# Reading a helical minibinder against a BON domain protein

The binder in this study covers a short helix on its target, the loop leading into that helix, and a neighbouring stretch where a strand runs out into another loop. The surface mixes hydrophobic side chains with polar and acidic ones. It belongs to a BON domain-containing protein from Ferrovum sp., and the binder is a helical miniprotein of 79 residues.

Target sequence: MHILKKTARMSLWFVMAVLIASCATRPPRTATELESDQQLEDAVTKQLARDPNLYARHIDVNAYRGVVTLSGFVFETTEPFEAAQVAARVPGVVSVSNQIQLEIMGRGGKR

Starting binder: SEKSKQMMQQMLQSFMQQMQQLLQQPGNMEEKMEKIGLDYAKLIIKYKDRLGPENFEKALKKLLKYFKIFKLIDKLKNQ

A model of the two together, with the target as the first chain:
């Protein structure tokens, strides 16, 4: 009886701690984090636009706590790889999520 | 180095993804596959100094190996 009561109280405390932790929402970015991410977006965008081997016009850049996501589309099969290499070299980039698609339709869109 | 090996692996994975997407299309893809193969050979050459001599050689050998496999798949797909 004594041991069972002690174990039940510890389990309830652990369950309460887990529930409190599970209800915690991820805090919004601080002003410093938001500014840093915006600077990363601008730096990556600038570097992509400067690369002569990339048609970067349709590449979208988003940064979240140093994780850069590249999305949109390109016209050459090597461009997703090259864009990720450019982004990864920018100081402050933690990692690159490469979501760039290849535009295959050939709809006569302007490059 | 580990960084150089990772780059080679990322190049080859990108090549395989492009070839797989291409082969999901109907019809004979030989001309388009040859273009992709050439473009990735040029890419490996472009990054030669960052790959180093060992991974540069490995990348070219693996590119050729995978290219031959994808050509066979395309041929069988169109029979």
């Amino acid at each position: 009886m004594h041991i069972l009561k002690k174990t039940a109280r510890m389990s309830l405390w652990f369950v309460m701690a887990v529930l409190i932790a599970s209800c915690a929402t991820r805090p919004p970015r601080t002003a410093t984090e938001l500014e840093s991410d915006q600077q990363l977006e601008d730096a990556v965008t600038k570097q992509l636009a400067r690369d002569p081997n990339l048609y970067a016009r349709h590449i979208d850049v988003n940064a979240y706590r140093g994780v850069v996501t590249l999305s949109g589309f390109v016209f050459e099969t090597t461009e997703p790889f090259e864009a990720a290499q450019v982004a990864a070299r920018v100081p402050g980039v933690v990692s690159v999520s490469n979501q760039i698609q290849l535009e295959i339709m050939g709809r006569g869109g302007k490059r | 180095s580990e960084k150089s090996k990772q780059m080679m692996q990322q190049m080859l994975q990108s090549f395989m993804q492009q070839m797989q997407q291409l082969l999901q299309q109907p019809g004979n893809m030989e001309e388009k596959m040859e273009k992709i193969g050439l473009d990735y050979a040029k890419l490996i050459i472009k990054y030669k100094d960052r790959l180093g001599p060992e991974n540069f050689e490995k990348a070219l050998k693996k590119l050729l190996k995978y290219f031959k496999i994808f050509k066979l798949i395309d041929k069988l797909k169109n029979q």

All structures and outcomes here come from computer prediction, and none has been checked by experiment.

At the start, the binder's first helix lies against the target's Phe81 and Thr77, while its second runs past Glu76, Thr77, Thr78, Phe81 and Glu82. Each round changes the binder and compares the result with the running best, which is initially this design.

## Round 1: Isoleucine 36 to valine

Ile36, in the binder's second helix, packs against the target's Thr77. Applied to this binder, the change to valine is predicted to benefit binding, and the variant becomes the running best.

Valine only grazes Thr77, but the binder's Asp39 now hydrogen bonds to that threonine, and its Gln21 to the backbone of the target's Leu102. The salt bridge from binder Lys35 to target Glu76 is lost. The smaller side chain may let the helices settle into a better position.

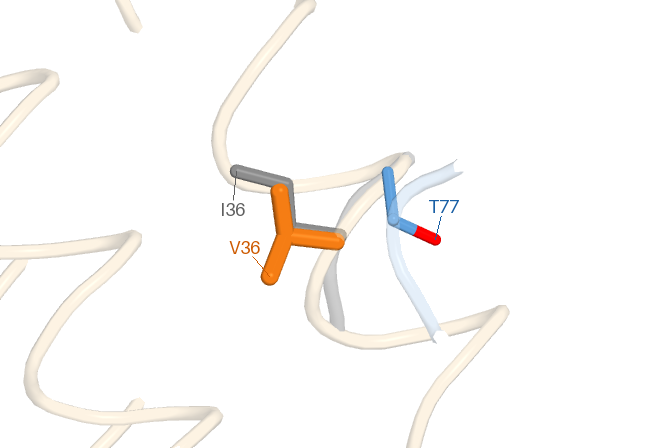
Isoleucine 36 to valine beside the target's Thr77, with the old binder laid onto the new pose, the old side chain gray, the new one orange and the target blue. These views use one predicted model apiece and draw its polar contacts as dashes; some don't hold up in repeat predictions, and the text doesn't count them.

## Round 2: Lysine 32 to aspartate

Lys32, also in the second helix, just brushes the target's Ile104. Reversing its charge leaves predicted affinity about where it was, so the running best stands.

Aspartate makes only a glancing contact with the target's Gly108. Neither side chain is much engaged, which probably explains the indifference.

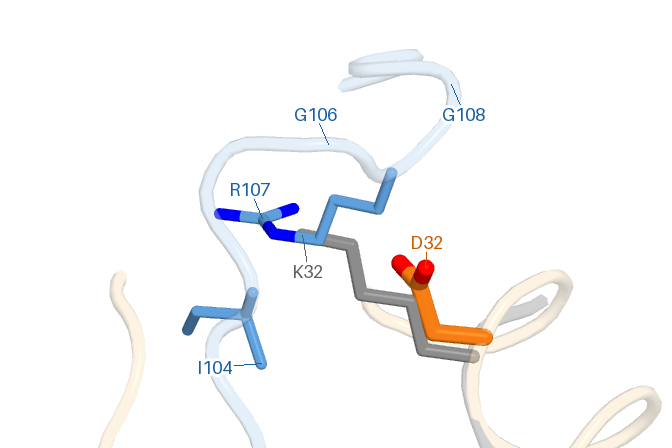
Lysine 32 to aspartate, with the target's Ile104, Gly106, Arg107 and Gly108.

## Round 3: Serine 14 to leucine, glutamate 30 to serine

Ser14, in the first helix, rests against the target's Phe81, while Glu30, in the second, has no steady target contact. For this variant, the modelled interface binds far better, and both changes are carried forward.

Leu14 packs against the target's Pro80 as well as Phe81, and the binder's Gln18 gains contact with the target's Leu102. Ser30 remains uninvolved. A hydrophobic side chain covering two nonpolar rings is the likelier explanation, though the changes are not tested separately.

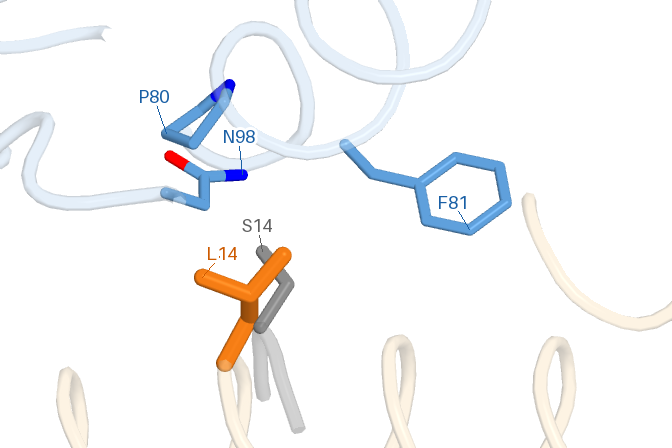
Serine 14 to leucine, with the target's Pro80, Phe81 and Asn98.

## Round 4: Lysine 46 to arginine

Lys46, in the second helix, forms a salt bridge with the target's Glu82. Arginine here is predicted to be highly detrimental to binding, and lysine stays.

Arginine keeps the salt bridge and also touches the target's Asn53. Elsewhere, contacts shuffle: the binder's Leu14 leaves Pro80, its Gln10 stops packing on Phe81, and its Asp39 comes close to the similarly charged Glu76. The bulkier group may nudge the whole binder out of register despite conserving the charge.

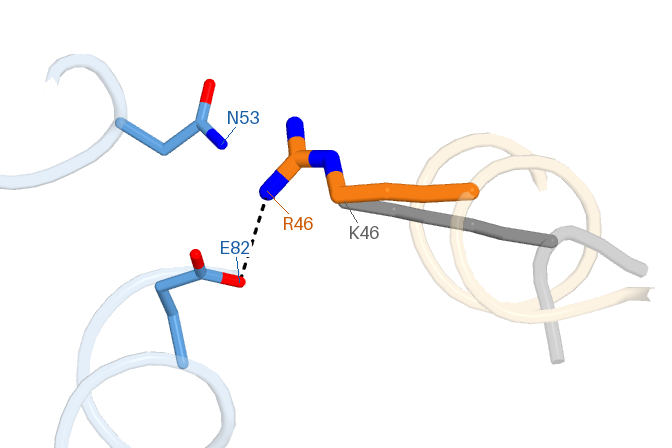
Lysine 46 to arginine, with the target's Asn53 and Glu82.

## Round 5: Methionine 11 to phenylalanine

Met11, in the first helix, packs against the target's Phe81. The change to phenylalanine weakens predicted affinity and is not kept.

The new ring still meets Phe81, but packing is lost between binder Gln10 and Phe81, binder Leu22 and Ile104, and binder Tyr40 and Thr78. Flexible methionine may fit around the target's ring with less disturbance than a rigid aromatic does.

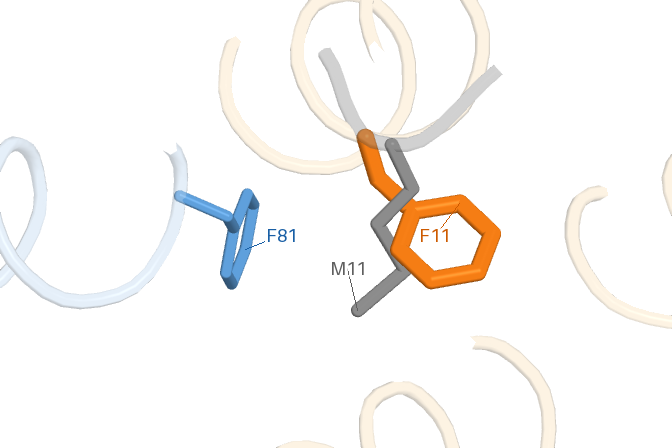
Methionine 11 to phenylalanine, beside the target's Phe81.

## Round 6: Leucine 43 to alanine

Leu43, in the second helix, lies against the target's Thr78 and Phe81. For the alanine variant, the computed interface binds far worse, so leucine remains.

Alanine scarcely reaches Thr78 and no longer packs on Phe81. With no other contacts changing, the likely cause is a gap where leucine provided hydrophobic cover.

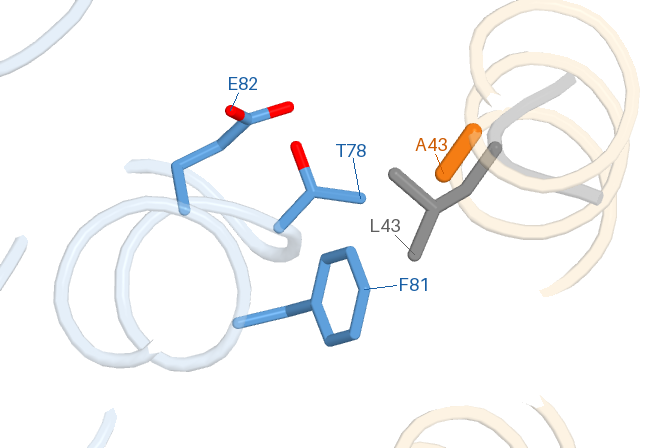
Leucine 43 to alanine, with the target's Thr78, Phe81 and Glu82.

## Round 7: Leucine 22 to glutamate, tyrosine 40 to glutamate, leucine 43 to methionine

Leu22, in the first helix, packs on the target's Ile104. In the second helix, Tyr40 lies against Thr77 and Thr78 and hydrogen bonds to the Thr77 backbone, while Leu43 covers Thr78 and Phe81. Together, the changes are predicted to harm binding severely, and none is kept.

The variant cannot be placed reliably on the target, so there are no new contacts to read. Putting negative charges at packing positions, near a surface that already carries glutamates, is plausibly costly, but no single change can be blamed.

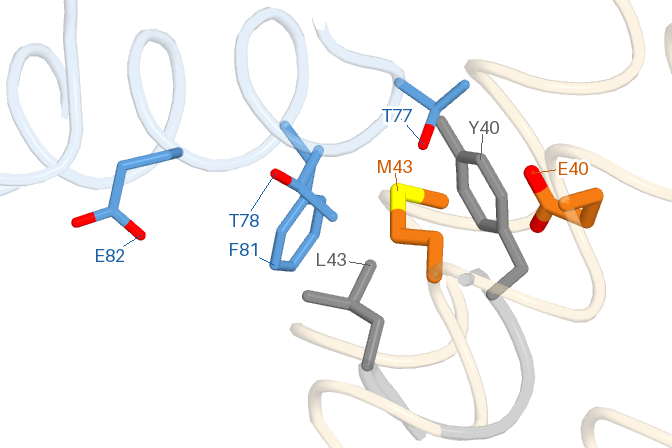
Leucine 43 to methionine and tyrosine 40 to glutamate, with the target's Thr77, Thr78, Phe81 and Glu82.

## Round 8: Tyrosine 40 to phenylalanine

This change removes only the hydroxyl from Tyr40, which packs on the target's Thr77 and Thr78 and bonds to the Thr77 backbone. It lowers predicted affinity, and the running best is unchanged.

Phenylalanine still rests on Thr77 but loses the hydrogen bond and the Thr78 contact. A wholly nonpolar ring seems a poorer match for this polar spot.

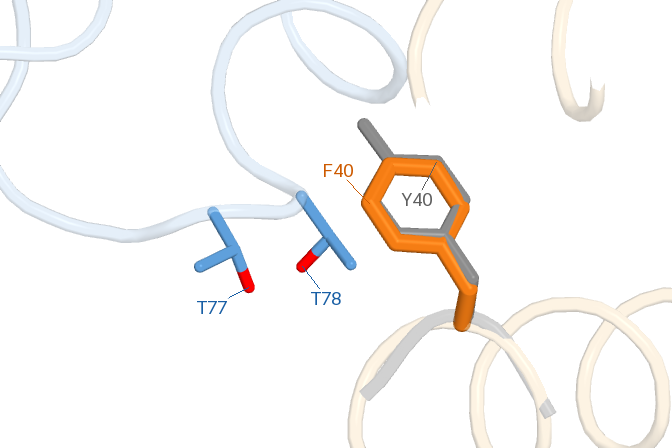
Tyrosine 40 to phenylalanine, with the target's Thr77 and Thr78.

## Round 9: Leucine 14 to aspartate, glutamine 18 to phenylalanine, aspartate 39 to threonine

Leu14 covers the target's Pro80 and Phe81. Gln18, a turn along the first helix, bonds to the Thr77 backbone and packs on Thr77 and Leu102, while Asp39 in the second helix bonds to and packs on Thr77. For this variant, the interface is predicted to bind far worse, and it is set aside.

No trustworthy bound arrangement emerges. A charge facing nonpolar rings could be responsible, as could a phenylalanine unable to make glutamine's hydrogen bond or the loss of Asp39.

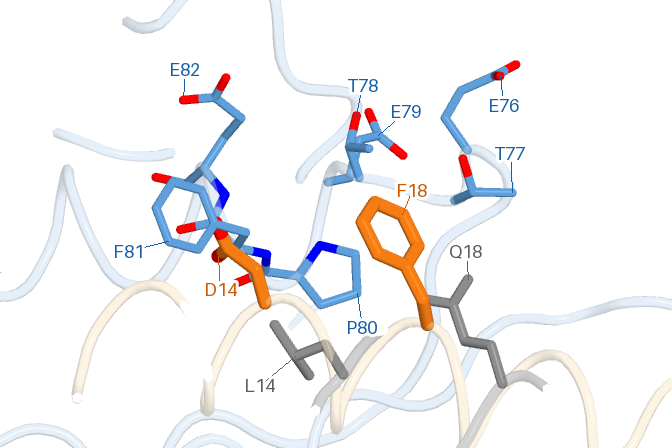
Glutamine 18 to phenylalanine and leucine 14 to aspartate, with the variant laid onto the earlier design's pose beside the target's Glu76 through Glu82.

## Round 10: Leucine 14 to tyrosine, glutamine 18 to asparagine, aspartate 39 to glycine

The same positions change again: Leu14 over the target's Pro80 and Phe81, Gln18 against Thr77 and Leu102, and Asp39 at Thr77. This combination is predicted to be strongly detrimental to binding and is dropped.

Tyr14 extends to the target's Ala84 and hydrogen bonds to Asn98, and Asn18 preserves glutamine's contacts. However, Gly39 loses the bond to Thr77, the binder's Tyr40 loses its own, and its Met7 leaves Phe81. A looser hold on Thr77, perhaps with a helix destabilized by glycine, may outweigh the added contacts.

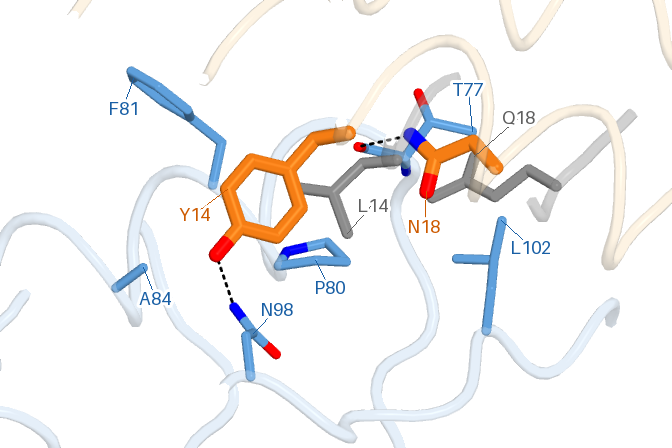
Leucine 14 to tyrosine and glutamine 18 to asparagine, with the target's Thr77, Pro80, Phe81, Ala84, Asn98 and Leu102.

## Round 11: Serine 4 to glycine, phenylalanine 67 to tyrosine

Neither Ser4, early in the first helix, nor Phe67, in the third, touches the target consistently. The pair leaves predicted affinity essentially as is, and the running best holds.

The replacements also stay clear of the target, which fits the lack of effect.

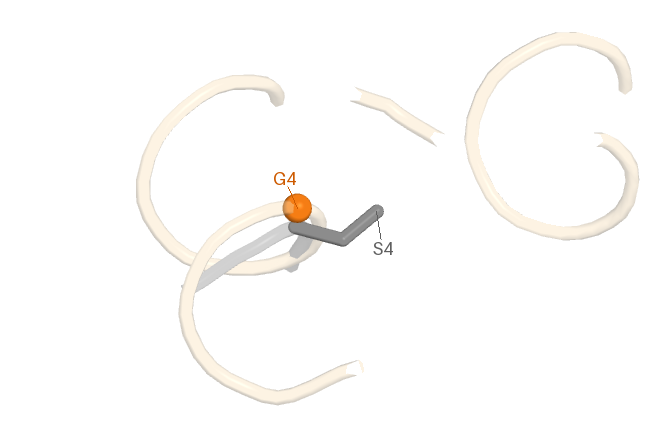
Serine 4 to glycine, with no target residue near enough to be drawn.

## Round 12: Leucine 43 to phenylalanine

Here Leu43, packed against the target's Thr78 and Phe81, becomes larger. For the phenylalanine variant, the modelled interface binds much worse, and leucine is retained.

The ring touches the same residues, but its binder neighbours suffer. Lys46 loses its salt bridge and Tyr47 its hydrogen bond to the target's Glu82, and Tyr40 leaves Thr78. Taken with the alanine result, this suggests a space with narrow size limits.

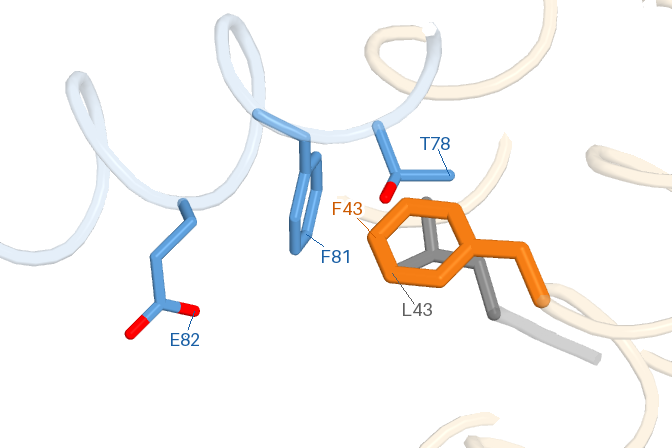
Leucine 43 to phenylalanine, with the target's Thr78, Phe81 and Glu82.

## Round 13: Leucine 43 to serine, lysine 46 to glutamine

Leu43 supplies packing on the target's Thr78 and Phe81, and Lys46 the salt bridge to Glu82. Applied together, the changes are predicted to be detrimental to binding, so neither goes forward.

Both new side chains make only faint contact with those partners, and either loss could contribute. The contacts do not explain why the penalty is milder than for alanine 43 alone.

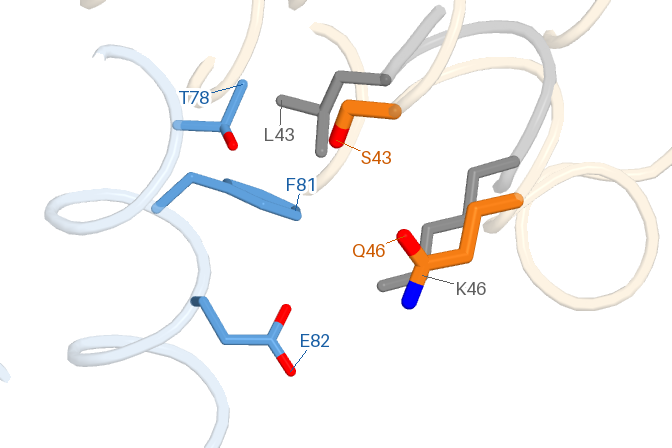
Leucine 43 to serine and lysine 46 to glutamine, with the target's Thr78, Phe81 and Glu82.

## Round 14: Leucine 14 to valine, glutamine 25 to phenylalanine, tyrosine 40 to histidine

Leu14 sits on the target's Pro80 and Phe81, and Tyr40 packs on Thr77 and Thr78 while bonding to the Thr77 backbone. Gln25, in the loop after the first helix, grazes the target's Met105. The combination improves predicted affinity and becomes the running best.

Val14 keeps leucine's partners, and Phe25 packs on the target's Ile104 and Met105, while His40 only skims Thr77. The binder's Gln17 gains a bond to the Asn98 backbone, its Gln21 packs on Gln101, and its Lys32 on Ile104. A firmer hold along this stretch may more than repay the loss of tyrosine's contacts, though credit cannot be divided among the changes.

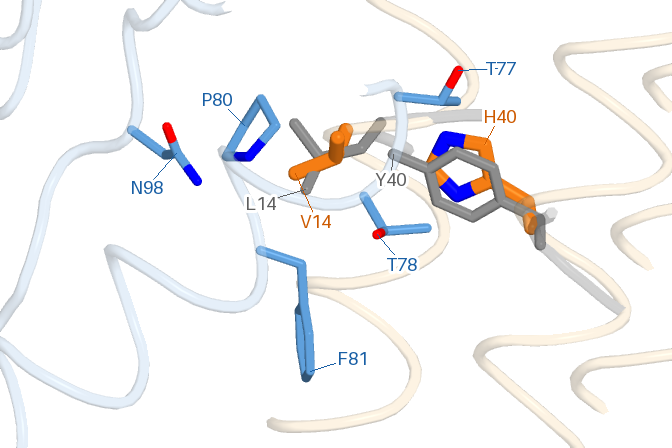
Leucine 14 to valine and tyrosine 40 to histidine, with the target's Thr77, Thr78, Pro80, Phe81 and Asn98.

## Round 15: Methionine 7 to isoleucine, glutamine 18 to arginine

Met7, in the first helix, packs on the target's Phe81, and Gln18 lies against Thr77 and Leu102, bonded to the Thr77 backbone. For this variant, the computed interface binds far worse, and both changes are discarded.

The binder's position on the target becomes uncertain. A long, charged arginine may not fit glutamine's site, but isoleucine 7 could also be at fault.

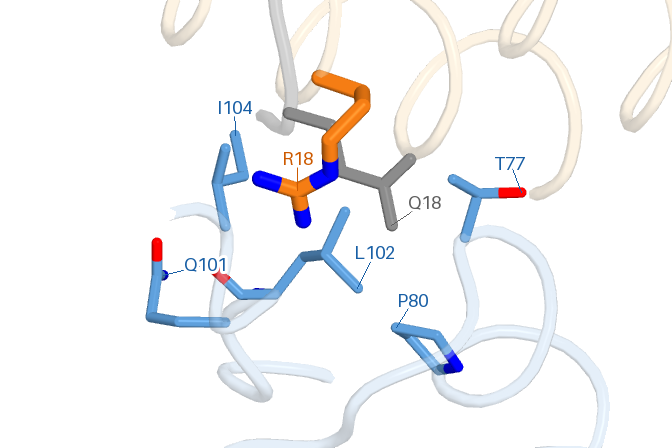
Glutamine 18 to arginine, with the target's Thr77, Pro80, Gln101, Leu102 and Ile104.

## Round 16: Phenylalanine 25 to glutamine, leucine 43 to methionine

Phe25 covers the target's Ile104 and Met105, and Leu43 covers Thr78 and Phe81. These changes are predicted to hurt binding, and the running best stays.

Gln25 reaches Ile104 but no longer packs on Met105, while Met43 retains leucine's partners. That points toward the lost ring, although methionine may also fit less snugly.

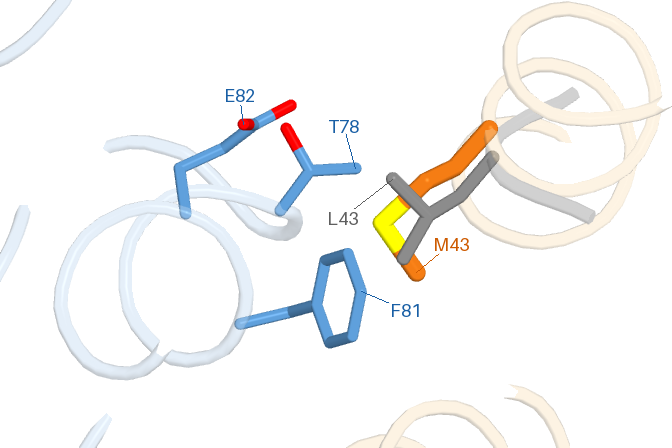
Leucine 43 to methionine, with the target's Thr78, Phe81 and Glu82.

## Round 17: Valine 14 to isoleucine

Val14 packs against the target's Pro80 and Phe81. Isoleucine leaves predicted affinity about the same, so valine stays.

Ile14 keeps both contacts and reaches the target's Asn98, but the binder's Gln17 loses its bond to that residue's backbone. The gain and loss may roughly cancel.

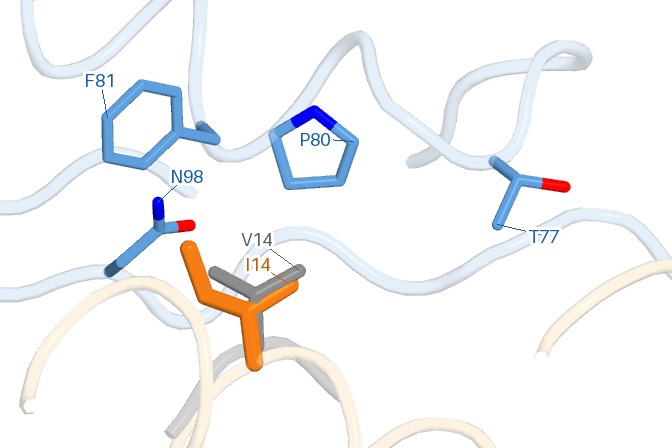
Valine 14 to isoleucine, with the target's Thr77, Pro80, Phe81 and Asn98.

## The best design

The overall best is the design from round 14, which differs from the start at Val14, Phe25, Ser30, Val36 and His40. Its interface is modelled with confidence, and it is predicted to bind far better than the starting binder.

Final binder: SEKSKQMMQQMLQVFMQQMQQLLQFPGNMSEKMEKVGLDHAKLIIKYKDRLGPENFEKALKKLLKYFKIFKLIDKLKNQ

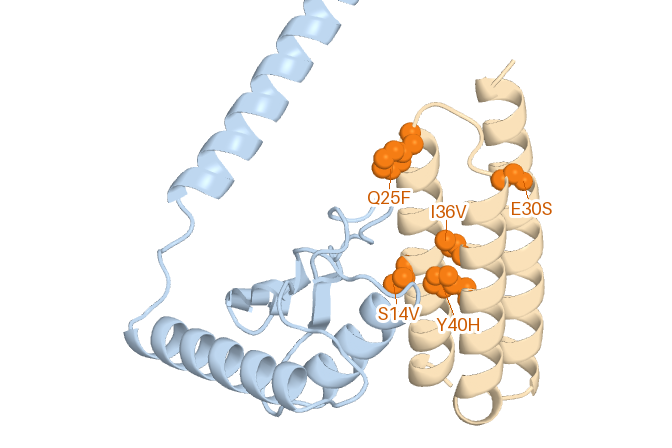
The whole final complex, with the target pale blue, the binder pale orange and the side chains that differ from the start as orange spheres.

## What this target wants from a binder

The predictions favor close hydrophobic cover around the target's Phe81, supplied by the binder's Met7, Met11, Val14, Leu43 and Tyr47. Position 43 does best with leucine, and position 11 prefers methionine to phenylalanine. Position 14, which also covers Pro80, suits an aliphatic side chain such as valine, isoleucine or leucine.

Around that core, the favored design uses well-fitted polar groups. The binder's Gln18 and Asp39 bond to the target's Thr77, and its Lys46 and Tyr47 to Glu82. Its Gln10 bonds to Gln85, and its Gln17 and Gln21 to the backbone at Asn98 and Leu102. Near Thr77, valine is favored over isoleucine at binder position 36. Position 40 prefers tyrosine to phenylalanine, yet accepts histidine alongside other changes. Hydrophobic residues at binder positions 22 and 25 appear to suit the target's Ile104 and Met105.

The predictions argue against shrinking or enlarging position 43, and against arginine at 46 even though it keeps the salt bridge. New charges at positions 14, 18, 22 and 40 also look risky, though each was tried only in combination and none can be faulted alone.